The target is the outer membrane protein OmpH from Francisellaceae.

Target sequence: MKKIILSLSLITAAFTGAYADTKMAVVNPVEIFNDSDLGSVSVKKLENDLKPQAAQLRQEQNNIMQQMKTLQENSATMTKQELTQKQQQIQKQEQAFREKAMVLQKKEGESKDKLAKKFQASFDRSVKTIAKQKGYNVVLTTQALAYVDGVDDISNDVITLMNKDS

Starting minibinder sequence: SSFFSFFGYNEENNAKMEEILRKLDEEGGGNNLEFFSFRVSLYFAYLDLAVEYGPDEALRRATEEYERFLEEVRRRAQ

This is the structural model for those sequences.
């Protein structure tokens, strides 16, 4: 009686490769912001837009300080009424300055927030595109890491793609 | 990291600075030239420091000047 032994191929191929193979990259968002057209051109534009108003406020500041110096120098020869009137004039100018400075500071903050949102959107799209093209599962910022070695830095690729799409 | 800072905007630090300025107005009674002159100078110094060194360092230095001023005034009142 001849015994037939069938050899069964083990079909349980381990798919542990899918669980163990994480391909990572790093990016430096600060470098990308500073070296991208979006970041560098927009920052220069914001500076140029605000610079005239800032220069005007600095002239007002200098004028107020000069009036304060003159008041201090003359105070010994002034009546109490004259001193009070000059202090009120200076105080009114300082209050107007503080209001203008607050408006300019708010404008700067809002403009920076708008630029940050625009940068984040472009950065996220570009990182996602490059990650898909090159097969990265995870992209970390350099700011999240104490140490990294042997991991691709895709910052220059992100800059290039961001500049192409802008 | 800093992308751009023209006046070193920081809402919390500006609020703390405004509180110091308000205290100077109250303590000076509105008519004391020394308190008035110091308040004006302190505010402008804060703005200049915030541009040069950032809002946290500006507030720290302005607070130290405020405390030093009050100690000097109290010392002279003795």
């Amino acid at each position: 009686m001849k015994k037939i032994i069938l050899s069964l191929s083990l079909i349980t191929a381990a798919f542990t490769g899918a669980y163990a193979d994480t391909k990572m990259a790093v990016v430096n968002p600060v470098e990308i912001f500073n070296d991208s057209d979006l970041g560098s051109v927009s920052v220069k534009k914001l500076e140029n837009d605000l610079k005239p108003q800032a220069a005007q406020l600095r002239q007002e500041q200098n004028n107020i300080m000069q009036q304060m110096k003159t008041l201090q120098e003359n105070s010994a020869t002034m009546t109490k009424q004259e001193l009070t009137q000059k202090q009120q004039q200076i105080q009114k100018q300082e209050q107007a300055f503080r209001e203008k400075a607050m408006v300019l500071q708010k404008k700067e903050g809002e403009s920076k927030d708008k630029l940050a949102k625009k940068f984040q959107a472009s950065f996220d799209r570009s990182v996602k595109t490059i990650a898909k093209q090159k097969g990265y599962n995870v992209v970390l910022t350099t700011q999240a890491l104490a140490y990294v070695d042997g991991v691709d830095d895709i910052s220059n690729d992100v800059i290039t793609l961001m500049n192409k799409d802008s | 990291s800093s992308f751009f800072s023209f006046f070193g905007y920081n809402e919390e630090n500006n609020a703390k600075m405004e509180e110091i300025l308000r205290k100077l107005d109250e303590e000076g009674g509105g008519n004391n030239l020394e308190f008035f002159s110091f308040r004006v100078s302190l505010y402008f110094a804060y703005l200049d420091l915030a541009v040069e060194y950032g809002p946290d360092e500006a507030l720290r230095r302005a607070t130290e000047e405020y405390e030093r001023f009050l100690e000097e005034v109290r010392r002279r009142a003795q």

All structures and binding outcomes described here are computed predictions, not measurements.

Trial 1 changes Val40 to Trp in the binder's second helix, where valine rests against target Met68. Computed binding goes down sharply, and the starting sequence remains the working design. The variant cannot be placed reliably on the target; the indole is probably too bulky for this spot.

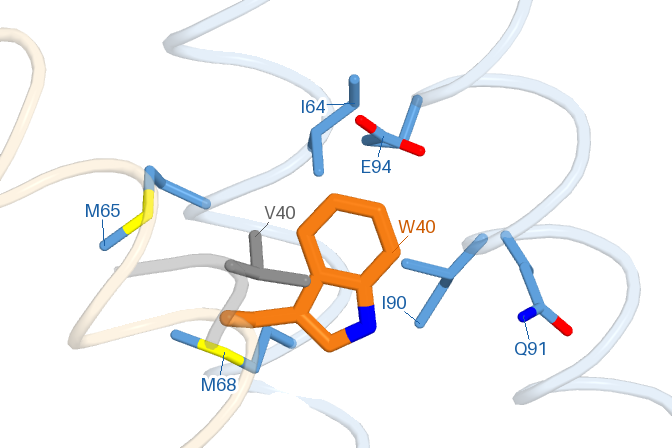
Val40 to Trp near target Met68, Ile90 and Glu94, with the old side chain gray, the new one orange and target residues blue. Each close-up shows one of several predicted models, with close polar atoms joined by dashes; some don't hold up in repeat predictions, and the text doesn't count them.

Trial 2 changes Tyr43 to Phe, on the same helix, where tyrosine lies against target Phe97 and Arg98. The calculation disfavors the substitution, so Tyr43 stays. No dependable bound structure emerges. Only the hydroxyl is removed, which suggests that it matters, although the contacts show no hydrogen bond for it.

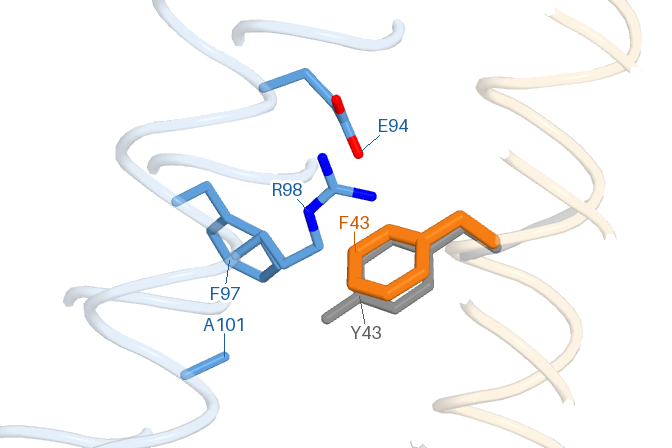
Tyr43 to Phe beside target Phe97 and Arg98.

Trial 3 changes Phe4 to Arg in the binder's N-terminal loop. The phenylalanine touches target Val43, Leu46 and Glu47, and its backbone hydrogen-bonds to target Lys112. The predicted effect is positive, and Arg4 enters the working design. Those contacts give way to a backbone hydrogen bond with target Glu47, while binder Phe3 picks up target Leu46. The loop may settle better with Phe3 covering this hydrophobic patch.

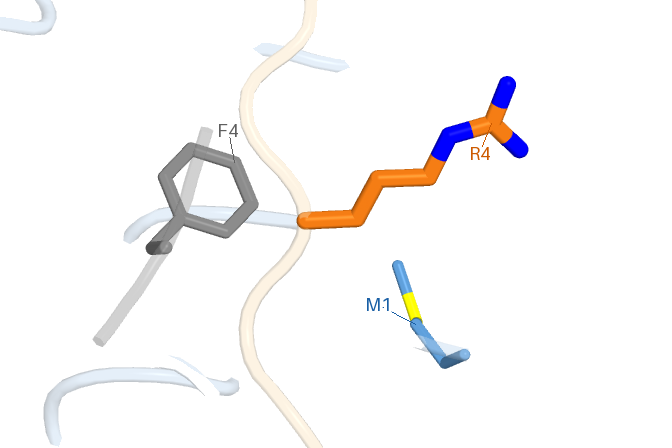
Phe4 to Arg with target Met1, the old binder overlaid on the new pose.

Trial 4 changes Phe36 to Gln in the second helix, where the ring sits among target Met68, Gln87, Ile90 and Gln91. The modelled interaction gets stronger, and Gln36 is carried forward. It still touches target Met68 and Gln87, and hydrogen-bonds to target Glu94 and to both the side chain and backbone of Gln87. The backbone of binder Asn31 also bonds to Gln87, and binder Leu33 gains target Met68 and Gln72, though binder Val40 loses Met68. An amide, able to donate and accept hydrogen bonds, likely suits this partly polar site better than a ring.

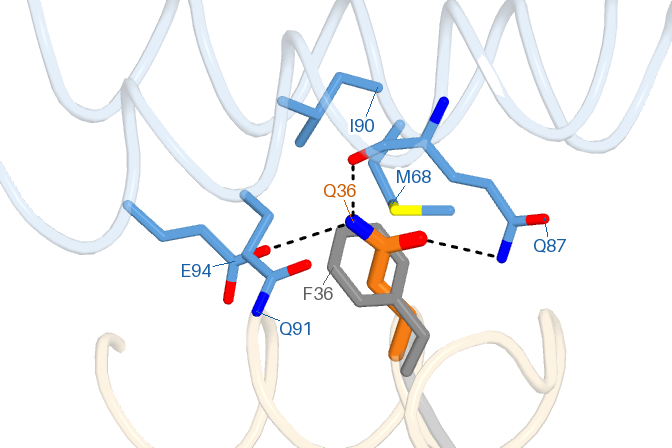
Phe36 to Gln among target Met68, Gln87 and Glu94.

Trial 5 changes Tyr43 to Leu, replacing the ring that meets target Phe97 and Arg98. Computed binding goes down, and the substitution is dropped. Leucine touches target Glu94 and Arg98 but misses Phe97. Binder Leu21 also loses target Arg98, and binder Gln36 its bond to target Glu94. A shorter, branched side chain seems a poor stand-in for the phenol.

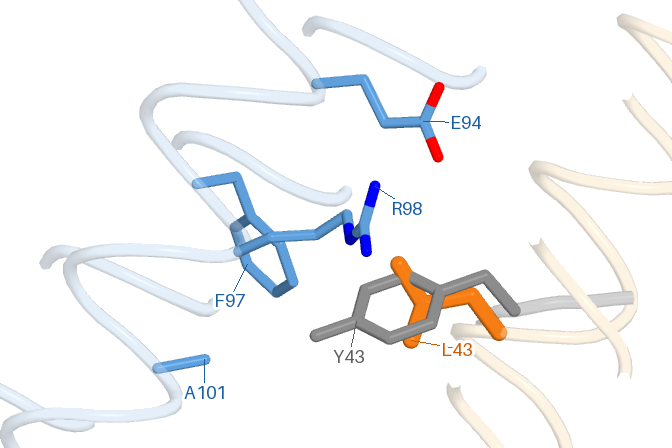
Tyr43 to Leu near target Glu94, Phe97 and Arg98.

Trial 6 changes Asn31 to Arg in the loop between the binder's helices, where the backbone hydrogen-bonds to target Gln87. The predicted effect is neutral, so Asn31 remains. The bond survives, presumably because it needs no particular side chain. Packing lapses between binder Phe3 and target Glu47, and between binder Ser37 and target Gln72, at no evident cost.

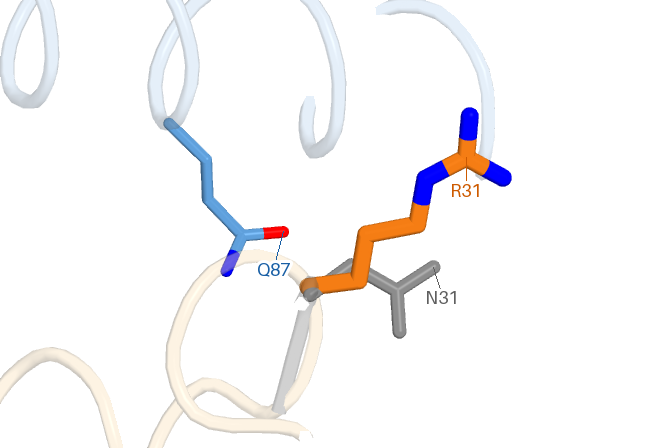
Asn31 to Arg beside target Gln87.

Trial 7 changes Tyr43 to His, again at the contact with target Phe97 and Arg98. The modelled interaction gets weaker, and tyrosine is retained. Histidine keeps both partners, and binder Tyr9 gains target Gly109, but binder Phe3, Leu21 and Gln36 lose target Glu47, Arg98 and Glu94, respectively. The smaller ring may support its neighbors less well.

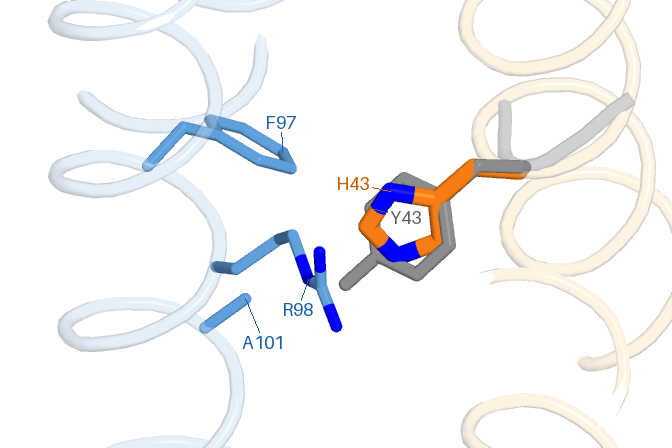
Tyr43 to His with target Phe97, Arg98 and Ala101.

Trial 8 changes Asp25 to Thr, at a first-helix position with no lasting target contact. Computed binding is essentially unchanged, and Asp25 stays. Threonine only grazes target Gln91, so the position is probably too peripheral for this exchange to matter.

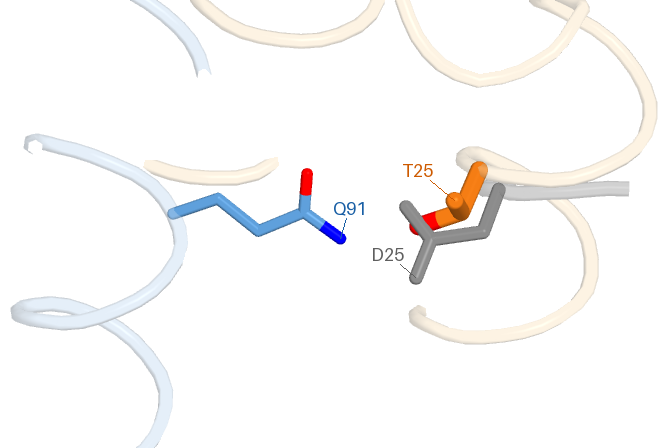
Asp25 to Thr near target Gln91.

Trial 9 changes Phe44 to Thr in the second helix, where the ring nestles among target Gln61, Ile64, Met65 and Phe97. The predicted effect is negative, and Phe44 is kept. Threonine hydrogen-bonds to Gln61 and still touches Met65, but loses Ile64 and Phe97. The new bond apparently cannot repay the lost hydrophobic packing.

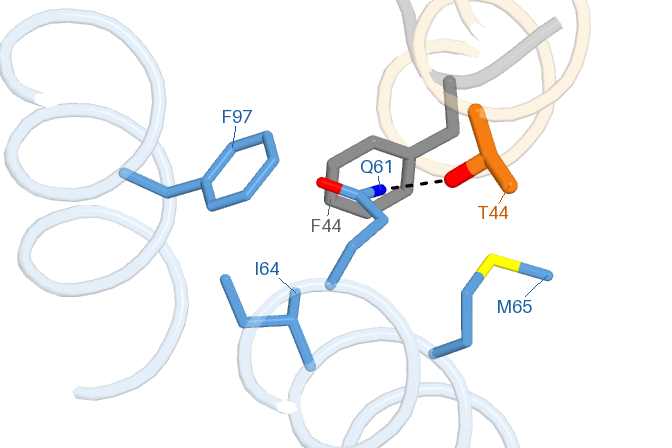
Phe44 to Thr among target Gln61, Ile64, Met65 and Phe97.

Trial 10 changes Val51 to Asn farther along that helix, where valine just brushes target Arg58. The calculation has no clear preference, so the working design stands. Asparagine makes no persistent target contact, consistent with a position at the rim of the interface.

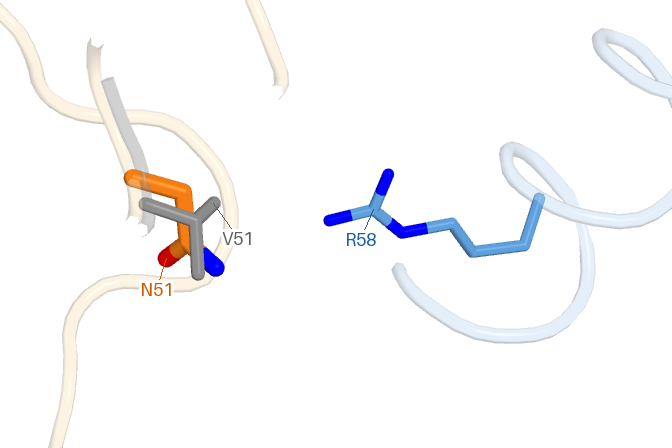
Val51 to Asn near target Arg58.

Trial 11 changes Phe7 to Leu in the N-terminal loop. The phenylalanine contacts target Ala54, Leu57, Leu104 and Gln105, with a backbone hydrogen bond to target Glu108. The modelled interaction stays about as strong, and Phe7 remains. Leucine keeps Leu104 and Gln105, its backbone bond moves to Gln105, and binder Phe6 gains packing against target Glu108. This adjustment may offset the shorter reach.

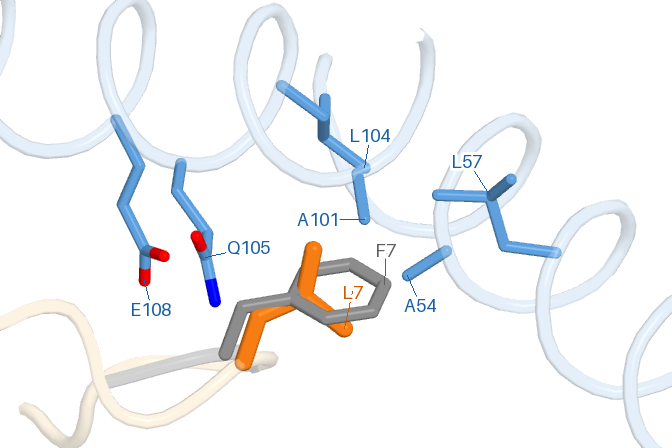
Phe7 to Leu among target Leu57, Leu104, Gln105 and Glu108.

Trial 12 changes Gln36 to Ser, replacing the residue that touches target Met68 and hydrogen-bonds to target Gln87 and Glu94. It is strongly disfavored by the calculation and is discarded. There is no trustworthy bound structure to inspect, but serine is plausibly too short to bridge these partners.

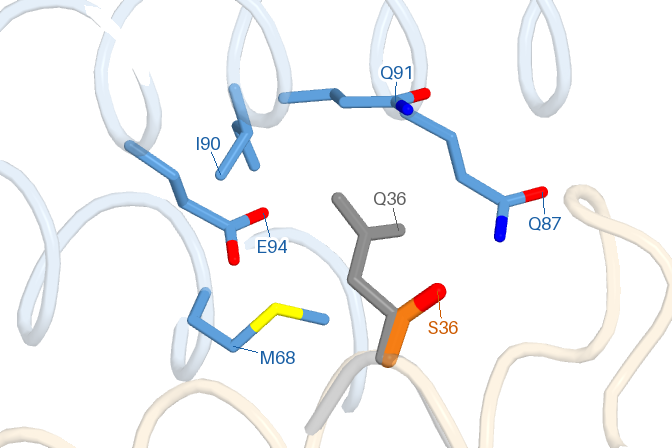
Gln36 to Ser, overlaid on the earlier design's pose, with target Met68, Gln87 and Glu94.

Trial 13 changes Gln36 to Glu, at the same link between target Gln87 and Glu94. Computed binding falls steeply, and Gln36 stays. The variant's placement is again uncertain. Glutamate has the reach of glutamine, but its carboxylate cannot donate hydrogen bonds and would likely repel target Glu94.

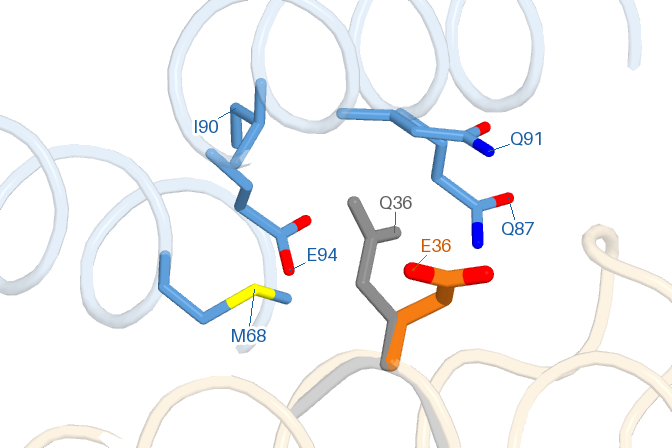
Gln36 to Glu, overlaid on the earlier design's pose, with target Gln87 and Glu94.

Trial 14 changes Leu47 to Tyr in the second helix, where leucine leans on target Phe97. The substitution is favored by the calculation and joins the working design. Tyrosine keeps that contact, binder Asp48 gains a hydrogen bond to target Gln61, and binder Val40 regains target Met68, while binder Phe3 loses target Glu47. Ring-to-ring packing may seat the helix better.

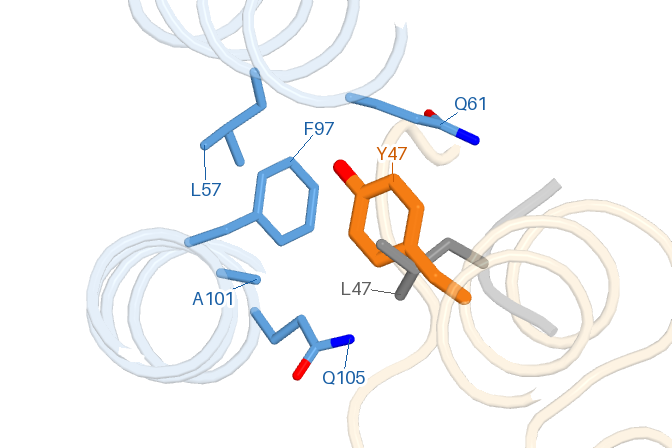
Leu47 to Tyr near target Leu57, Gln61 and Phe97.

Trial 15 changes Tyr43 to Trp, at the position facing target Phe97 and Arg98. The predicted effect is negative, and Tyr43 remains. Tryptophan keeps both partners, and the backbone of binder Arg4 gains a bond to target Lys112, so the contacts do not explain the decline. Tyrosine's particular shape and hydroxyl may both count.

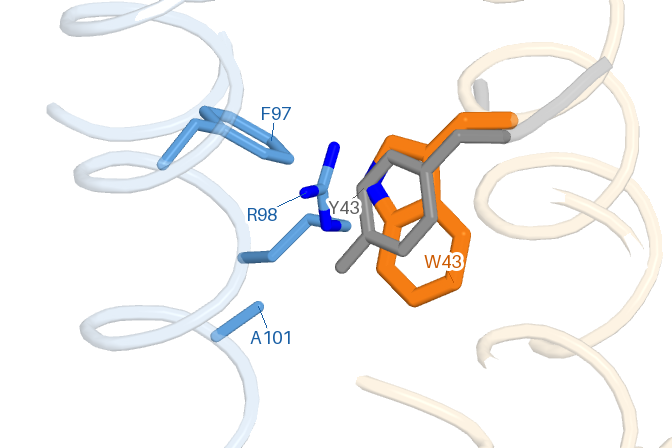
Tyr43 to Trp beside target Phe97 and Arg98.

Trial 16 changes Ser37 to Asp in the second helix. The serine touches target Met68 and Gln72 and hydrogen-bonds to the latter. The modelled interaction weakens, so Ser37 is retained. Aspartate preserves these contacts, but binder Leu33 loses target Gln87 and binder Gln36 loses its bond to target Glu94. Extra bulk or charge may disturb the neighboring network.

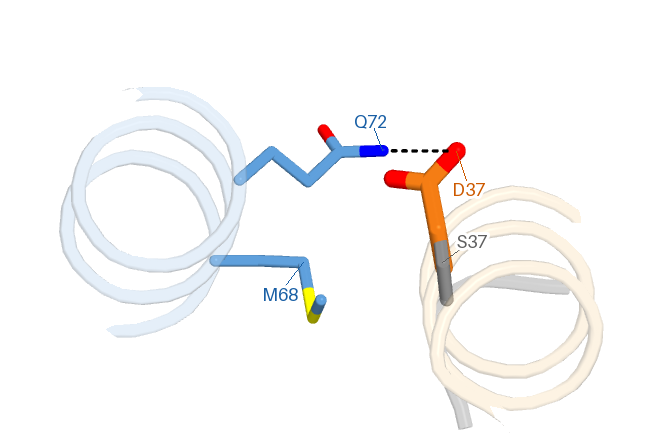
Ser37 to Asp beside target Met68 and Gln72.

Trial 17 changes Leu21 to Ala in the first helix, where leucine lies against target Arg98. Computed binding goes down, and Leu21 stays. Alanine holds no steady contact with the target, probably because a methyl group cannot reach the arginine.

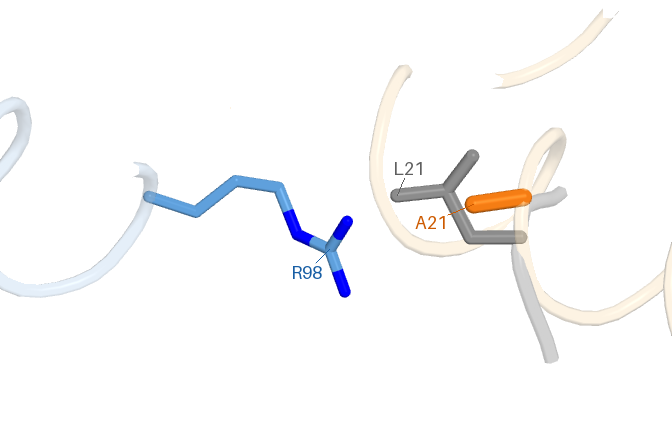
Leu21 to Ala near target Arg98.

The best design overall is the working design from trial 14, carrying Phe4 to Arg, Phe36 to Gln and Leu47 to Tyr. The calculation strongly favors it over the start, and its interface is predicted with confidence.

Final sequence: SSFRSFFGYNEENNAKMEEILRKLDEEGGGNNLEFQSFRVSLYFAYYDLAVEYGPDEALRRATEEYERFLEEVRRRAQ

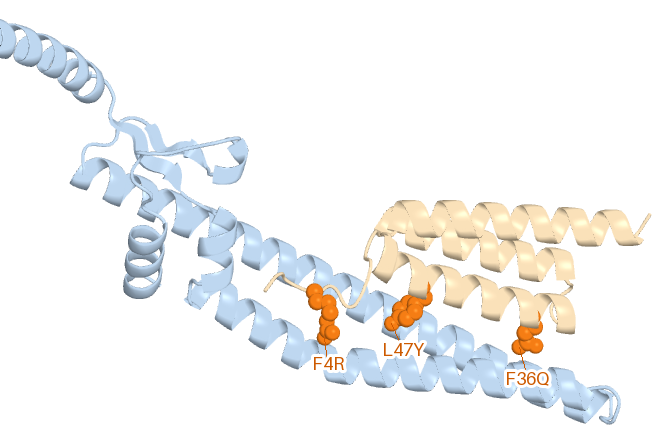
The final complex, with the target pale blue, the binder pale orange and side chains that differ from the start as orange spheres.

Against this target, the predictions favor a helix that presents aromatic rings around target Phe97: binder Tyr43, Phe44 and Tyr47. Toward target Met68, Gln72, Gln87 and Glu94, they favor a long neutral amide at binder position 36, with compact residues such as Ser37 and Val40 nearby. Target Arg98 is met by the hydrophobic side chain of binder Leu21. Modelled salt bridges join binder Glu18, Arg39 and Asp48 to target Arg98, Glu94 and Arg58, respectively, though no trial tests them directly.

In the binder's N-terminal loop, Phe3, Phe6 and Phe7 cover a hydrophobic stretch that includes target Leu46, Leu50, Leu57 and Leu104. Leucine is tolerated at binder position 7, and arginine is preferred to phenylalanine at 4, despite having no steady contact in the final model. The substitutions tried at binder positions 25, 31 and 51 make little predicted difference. The predictions argue most strongly against tryptophan at 40 and a short or acidic residue at 36. They also disfavor replacing Tyr43, shrinking Phe44 or Leu21, and placing aspartate at 37.